Substitutions in a minibinder against a putative archaeal RelE/StbE family addiction module toxin

Target sequence: MAFRPLLPSHFHKQFKKLTKKDAALEQRFGKKIKAICENPEIGEPKSHNLKGLRGDHVDPFVIIYGVFGDFIVFVHVDHHDKAYAAAYEIAKALTEDEGLLATLAKVGVTSEELVAFVKSIGK

Starting binder sequence: MEKFKRAFLAYAIIDKDDPNYINVSLFFEDENDDPKVKFARIKYKPGEELSDKEIMRRALKELGIIEVKNKEVPGVPLN

This is the structural model for those sequences.
């Protein structure tokens, strides 16, 4: 894969919640995550307060993510009716995700780089 | 027995209830190139310096996921 996936705490929770008792959906999400990491341009670029993020469908759900260096940061997944409304605040909270910060530190990415990425969303 | 061709550390955090554990998310491709997301809780000594390779090795072992022998495929080596 050209990019490496990062699945922060909130995305974890959403993935597990939505795929509980639905192995076919779990597989479809996994395939989409792989496809995004091979070519992140397959998702639709977002605008306004979500500018800098992309969304790609696994109907009726959408996966919302951003490109961050050699990584794809998976921000949110939910039903398309409500995913985008929540995505901005979830993305802003990424700089407070201690596990994400610790994971990035182990691969040599600074917290300042993540902060810059998050600040760029909506600009 | 589940097998992997390559795996990535997607997330790691010290367990909020027990600092002797790390909660880990893995993204991996199985022997059929099917991508999977799995979660593991691994033993860890507070203050121990663990590389991402070692975190992944412990997580894959905890999940019982065995590496497909491969010399030329990108992935996480277990040594």
């Amino acid at each position: 894969m050209a990019f490496r996936p990062l699945l922060p705490s909130h995305f974890h929770k959403q993935f597990k919640k939505l795929t509980k008792k639905d192995a076919a959906l779990e597989q479809r999400f996994g395939k989409k995550i792989k496809a995004i990491c091979e070519n992140p341009e397959i998702g639709e670029p977002k605008s306004h307060n979500l500018k800098g993020l992309r969304g790609d469908h696994v109907d009726p759900f959408v996966i919302i993510y951003g490109v961050f260096g050699d990584f794809i940061v998976f921000v949110h997944v939910d039903h398309h009716d409500k995913a985008y409304a929540a995505a901005y605040e979830i993305a802003k909270a990424l700089t407070e995700d201690e596990g994400l910060l610790a994971t990035l530190a182990k691969v040599g990415v600074t917290s300042e780089e993540l902060v810059a990425f998050v600040k760029s969303i909506g600009k | 027995m589940e097998k992997f061709k390559r795996a990535f550390l997607a997330y790691a955090i010290i367990d909020k209830d027990d600092p002797n554990y790390i909660n880990v998310s893995l993204f991996f491709e199985d022997e059929n190139d099917d991508p999977k997301v799995k979660f593991a809780r691994i033993k860890y000594k507070p203050g121990e310096e663990l590389s991402d390779k070692e975190i992944m090795r412990r997580a894959l072992k905890e999940l019982g996921i065995i590496e497909v022998k491969n010399k030329e495929v990108p992935g996480v080596p277990l040594n």

Every structure and binding outcome here came from a computed prediction of the interface, not from measurement.

1. I13G removed a side chain on the binder's first strand that had rested against target Glu98 and Gly99. The predicted gain was large, and this mutant became the parent, the best design so far. Gly13 only grazed target Gly99, while binder Ser25 traded a hydrogen bond to target His12 for contact with target Leu7. Less bulk may have let the sheet settle better.

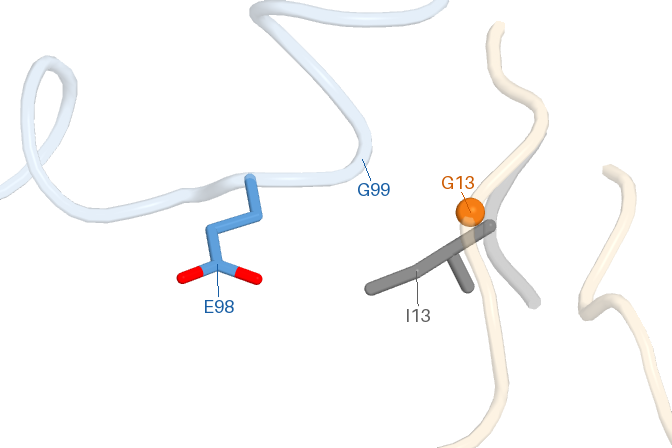
I13G beside target Glu98 and Gly99, with the old side chain gray, the new one orange and target residues blue. Each close-up shows one of several predicted models, with close polar atoms joined by dashes; the text goes by what most predictions agree on, which may be fewer bonds.

2. A10M+Y11H+A12Q+S25F altered the first two strands. Binder Ala10 and Ala12 had made backbone hydrogen bonds to target Leu7 and Thr103, respectively. Binder Ser25 had touched target Leu7, and binder Tyr11 had lain among target Leu7, Pro8, Ser9, Asp97, Gly99 and Leu100. The calculation strongly disfavored the mutant. No reliable pose emerged, perhaps because larger side chains crowded the strand pairing.

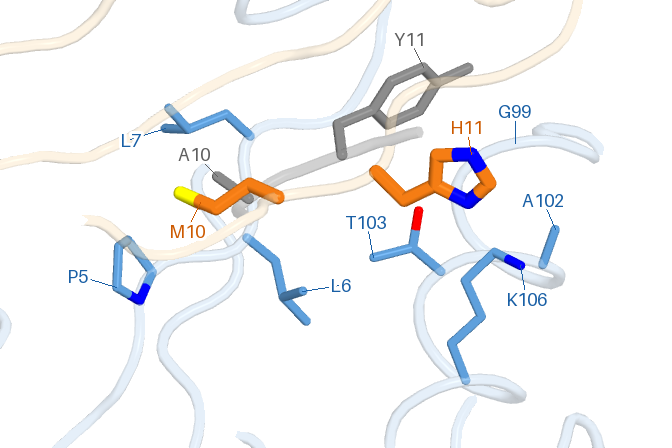
Y11H and A10M, laid onto the parent's pose, near target Leu7, Gly99 and Thr103.

3. G13N+E29D replaced the glycine near target Gly99 and a glutamate salt-bridged to target Lys34. By the model, binding became much less likely. Asp29 kept the bridge, Asn13 pressed against target Gly99, and binder Ser25 regained its bond to target His12. The resemblance to the starting design suggested that a side chain at position 13 was unwelcome, although E29D could have contributed.

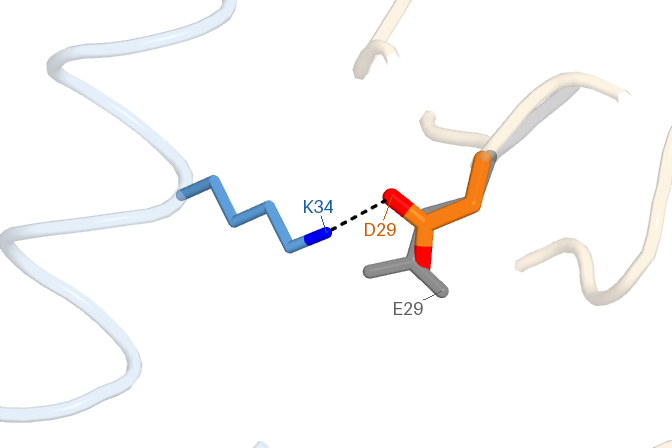
E29D beside target Lys34.

4. F27Y added a hydroxyl to a second-strand ring nestled among target Met1, Pro5, Ile33 and Lys34. The prediction was essentially unchanged, and the parent was kept. Tyr27 met the same residues, so this largely nonpolar patch appeared to accept either ring.

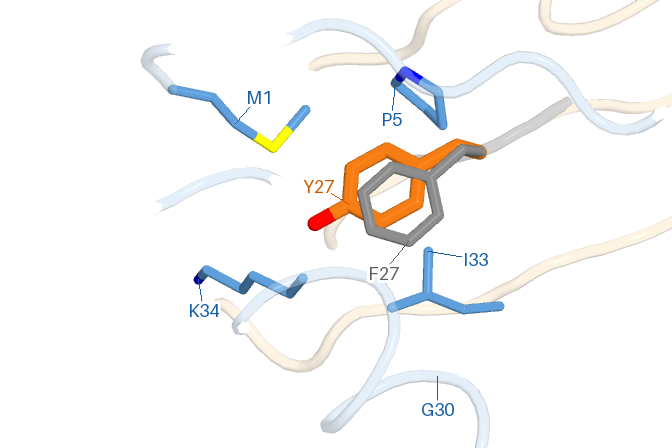
F27Y among target Met1, Pro5, Ile33 and Lys34.

5. F27Y+D34E+D52E+P77K combined that ring change with others. Binder Asp34 had skimmed target Gln27, Asp52 on the binder's helix had leaned on target Lys106, and binder Pro77 had made no lasting contact. The calculation favored this mutant, which became the parent. Glu34 formed a salt bridge to target Lys31, and Glu52 bridged to target Arg4 while touching target Val107. Binder Arg6 also met target Met1. The longer acids probably reached these positive charges more easily, though neither was tested alone here.

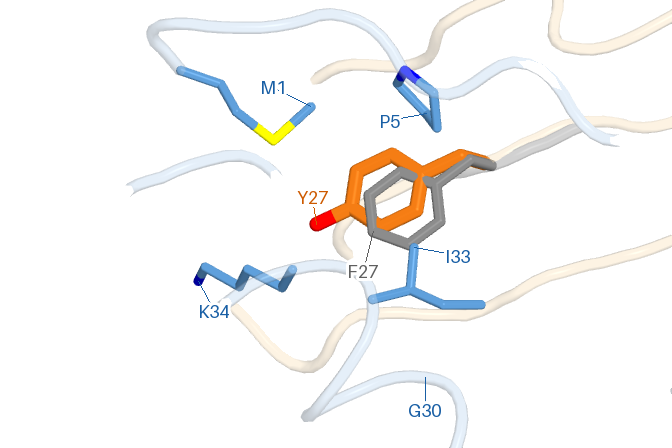
F27Y with target Met1, Pro5, Gly30, Ile33 and Lys34.

6. V76G stripped the side chain from a binder loop residue with no persistent target contact. Predicted binding held about level, and the substitution was dropped. Gly76 likewise stayed out of the interface.

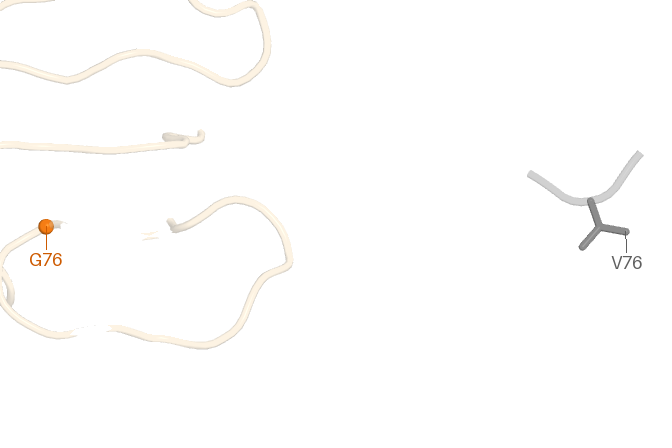
V76G, with the parent laid onto the new pose and no target residue close enough to draw.

7. V73S made another noncontacting loop valine polar. The model showed no clear preference, so the parent stood. Ser73 found no partner on the target, suggesting that this loop contributed little directly.

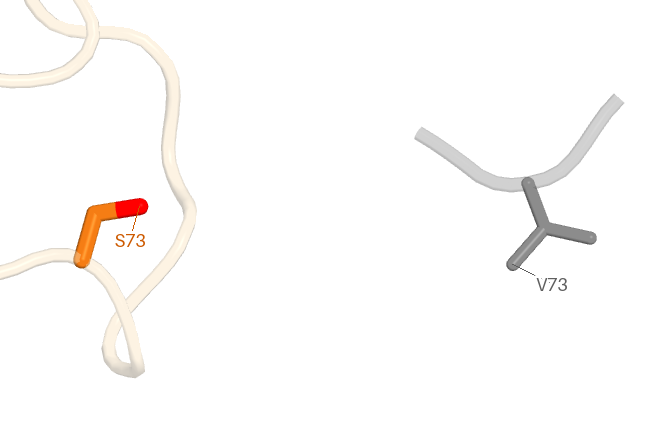
V73S, with the parent overlaid on the new pose and no target residue nearby.

8. A10F+E52V enlarged the alanine paired with target Leu7 and removed the acid bridging to target Arg4. A large predicted loss followed. The binder could not be placed with confidence. Phenylalanine may have obstructed the backbone pairing, and valine could not form a salt bridge, but their effects were not separated.

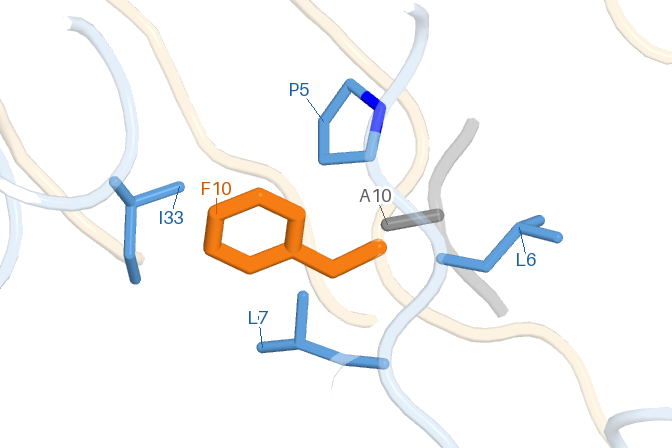
A10F near target Pro5, Leu6, Leu7 and Ile33.

9. R6K+Y11F+P35S+V37I spanned the sheet. Binder Arg6 had touched target Met1, and binder Tyr11 had hydrogen-bonded to target Asp97. On the binder's third strand, Pro35 had covered target Gly30, Lys31 and Lys34, and Val37 had met target Leu7 and Phe15. The mutant was heavily disfavored by the calculation. Lys6 lost its contact, Phe11 lost target Ser9, Asp97 and Leu100, and Ser35 retained only target Lys34, while Ile37 added target Ile33. The missing hydroxyl and thinner packing plausibly outweighed that addition.

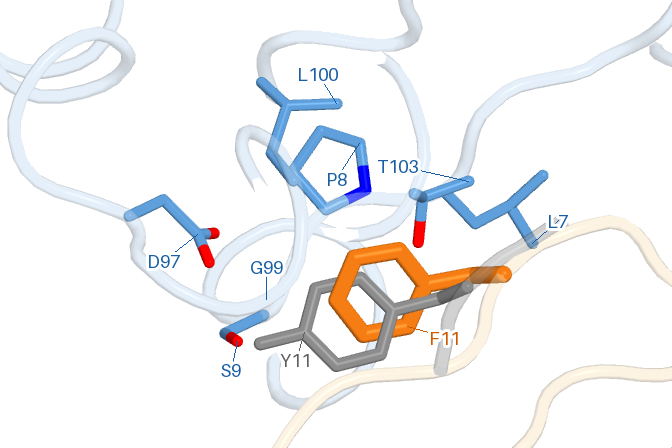
Y11F among target Leu7, Pro8, Ser9, Asp97, Gly99 and Leu100.

10. D33N+E52D neutralized an aspartate whose backbone had bonded to target Lys34 and shortened the glutamate touching target Arg4 and Val107. The model rated this mutant less likely to bind. Asn33 preserved the backbone bond, whereas Asp52 merely brushed target Lys106, making the lost salt bridge the likelier cause.

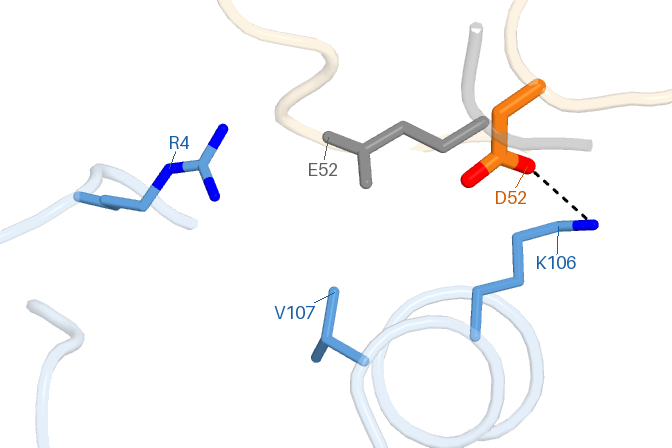
E52D near target Arg4, Lys106 and Val107.

11. Y44V+E52D+L60F+I66V shortened the same glutamate and changed three binder residues lacking steady target contacts. There was no clear predicted gain or loss, and the parent remained. Asp52 left target Arg4 for target Lys106, while binder Lys38 gained a salt bridge to target Glu26. Opposing effects may have cancelled.

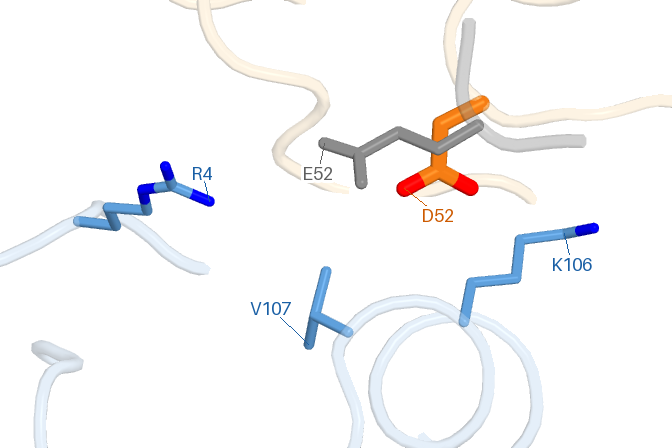
E52D with target Arg4, Lys106 and Val107.

12. Y44V+L60F repeated two of those substitutions, at noncontacting loop and helix positions. This brought a predicted gain and a new parent. Neither new residue engaged the target, but binder Lys38 again bridged to target Glu26, and binder Glu52 kept target Arg4. The benefit was presumably indirect, perhaps through the binder's own packing.

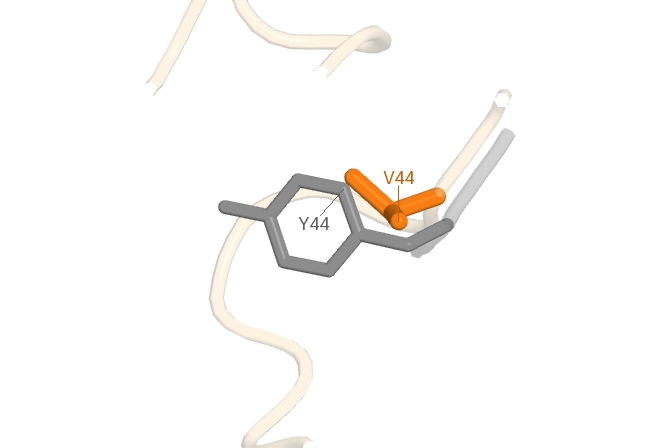
Y44V, with no target residue close enough to draw.

13. E52D+R57Q changed the partner of target Arg4 and a helix arginine outside the interface. The calculation disfavored the pair. Asp52 lay against target Lys106 instead, while binder Arg6 and Ile55 lost target Met1 and Lys106, respectively. The shorter acid again seemed a poorer fit, though R57Q was not isolated.

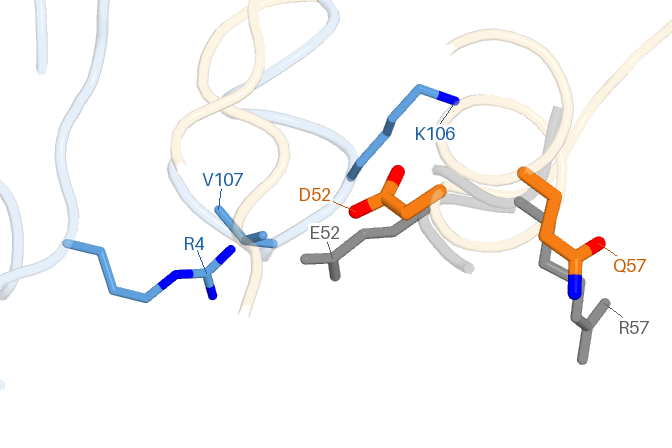
E52D and R57Q, shown with target Arg4, Lys106 and Val107.

14. Y27F+E52D+R57E+K71L altered the ring beside target Pro5 and Ile33, the acid paired with target Arg4, and two noncontacting residues. The result was a predicted loss. Phe27 kept the ring's contacts, Asp52 bridged to target Lys106, and binder Ser25 bonded to the backbone of target Leu7. However, binder Arg6 lost target Met1, and binder Phe8 lost target Arg4 and Pro5. The new polar contacts apparently did not compensate.

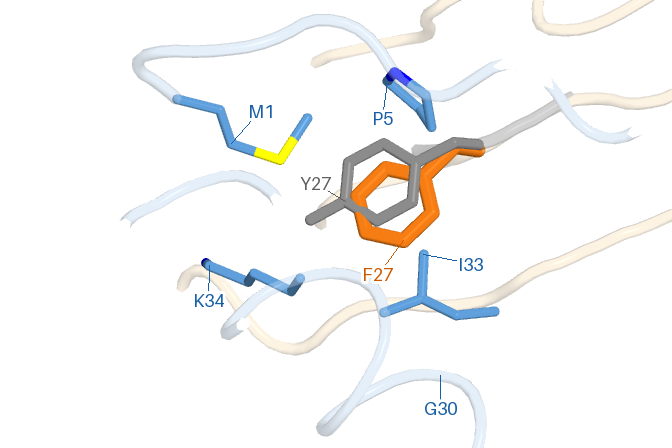
Y27F among target Met1, Pro5, Ile33 and Lys34.

15. I66V trimmed a binder loop residue with no lasting target contact. The prediction hardly moved, and the parent was retained. Val66 made no steady contact either. Mutant 11 differed from this one only by E52D, which implicated the shorter acid in masking the benefit of Y44V+L60F there.

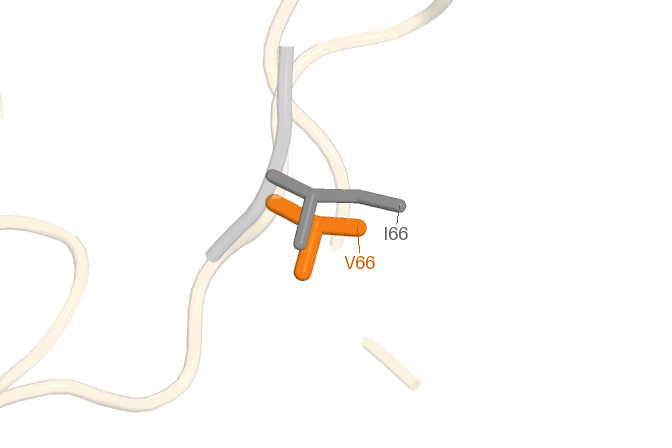
I66V, with no target residue nearby.

16. R6K+Y27L+E34D+E52D changed the arginine on target Met1, the ring reaching target Lys34, a glutamate by then only skimming target Gln27 and Lys31, and the partner of target Arg4. Binding was less likely, by the model. Lys6 disengaged, Leu27 lost target Lys34, and Asp52 switched to target Lys106. Packing also shifted around binder Phe8, Ala10, Val37 and Ile55, so the cost may have been shared.

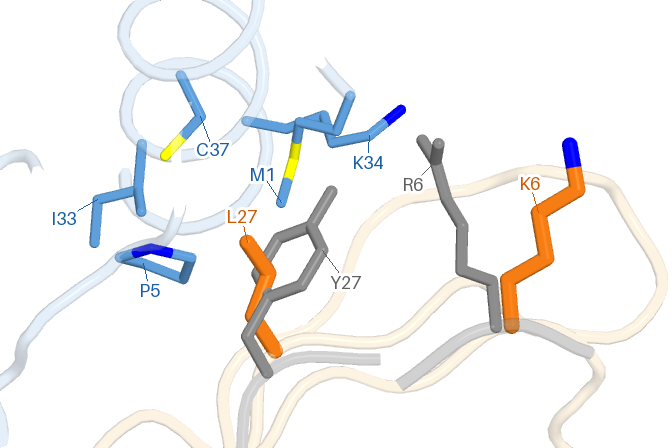
Y27L and R6K near target Met1, Pro5, Ile33, Lys34 and Cys37.

The best design was mutant 12, carrying I13G+F27Y+D34E+Y44V+D52E+L60F+P77K. It showed a large predicted gain over the start and a confidently modelled interface.

Final binder sequence: MEKFKRAFLAYAGIDKDDPNYINVSLYFEDENDEPKVKFARIKVKPGEELSEKEIMRRAFKELGIIEVKNKEVPGVKLN

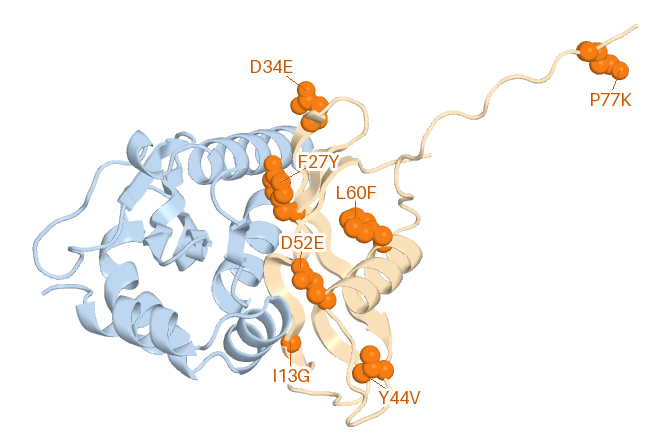
The final complex, with the target pale blue, the binder pale orange and side chains differing from the start as orange spheres.

The predictions favored a binder sheet lying close against target Leu7, with small residues at positions 10, 12 and 25 and, most clearly, glycine at 13. Binder Tyr11 supplied packing and a hydrogen bond to target Asp97, while either phenylalanine or tyrosine served at 27. Binder Phe8, Pro35, Val37, Phe39 and Ile55 provided further nonpolar contact. Around these, the preferred design paired binder Glu29, Lys38 and Glu52 with target Lys34, Glu26 and Arg4, respectively, and benefited indirectly from Val44 and Phe60 together. The predictions argued against aspartate at 52 and, on the evidence of combined substitutions only, against bulk at 10, loss of the Tyr11 hydroxyl and reduced packing at 6, 27 and 35.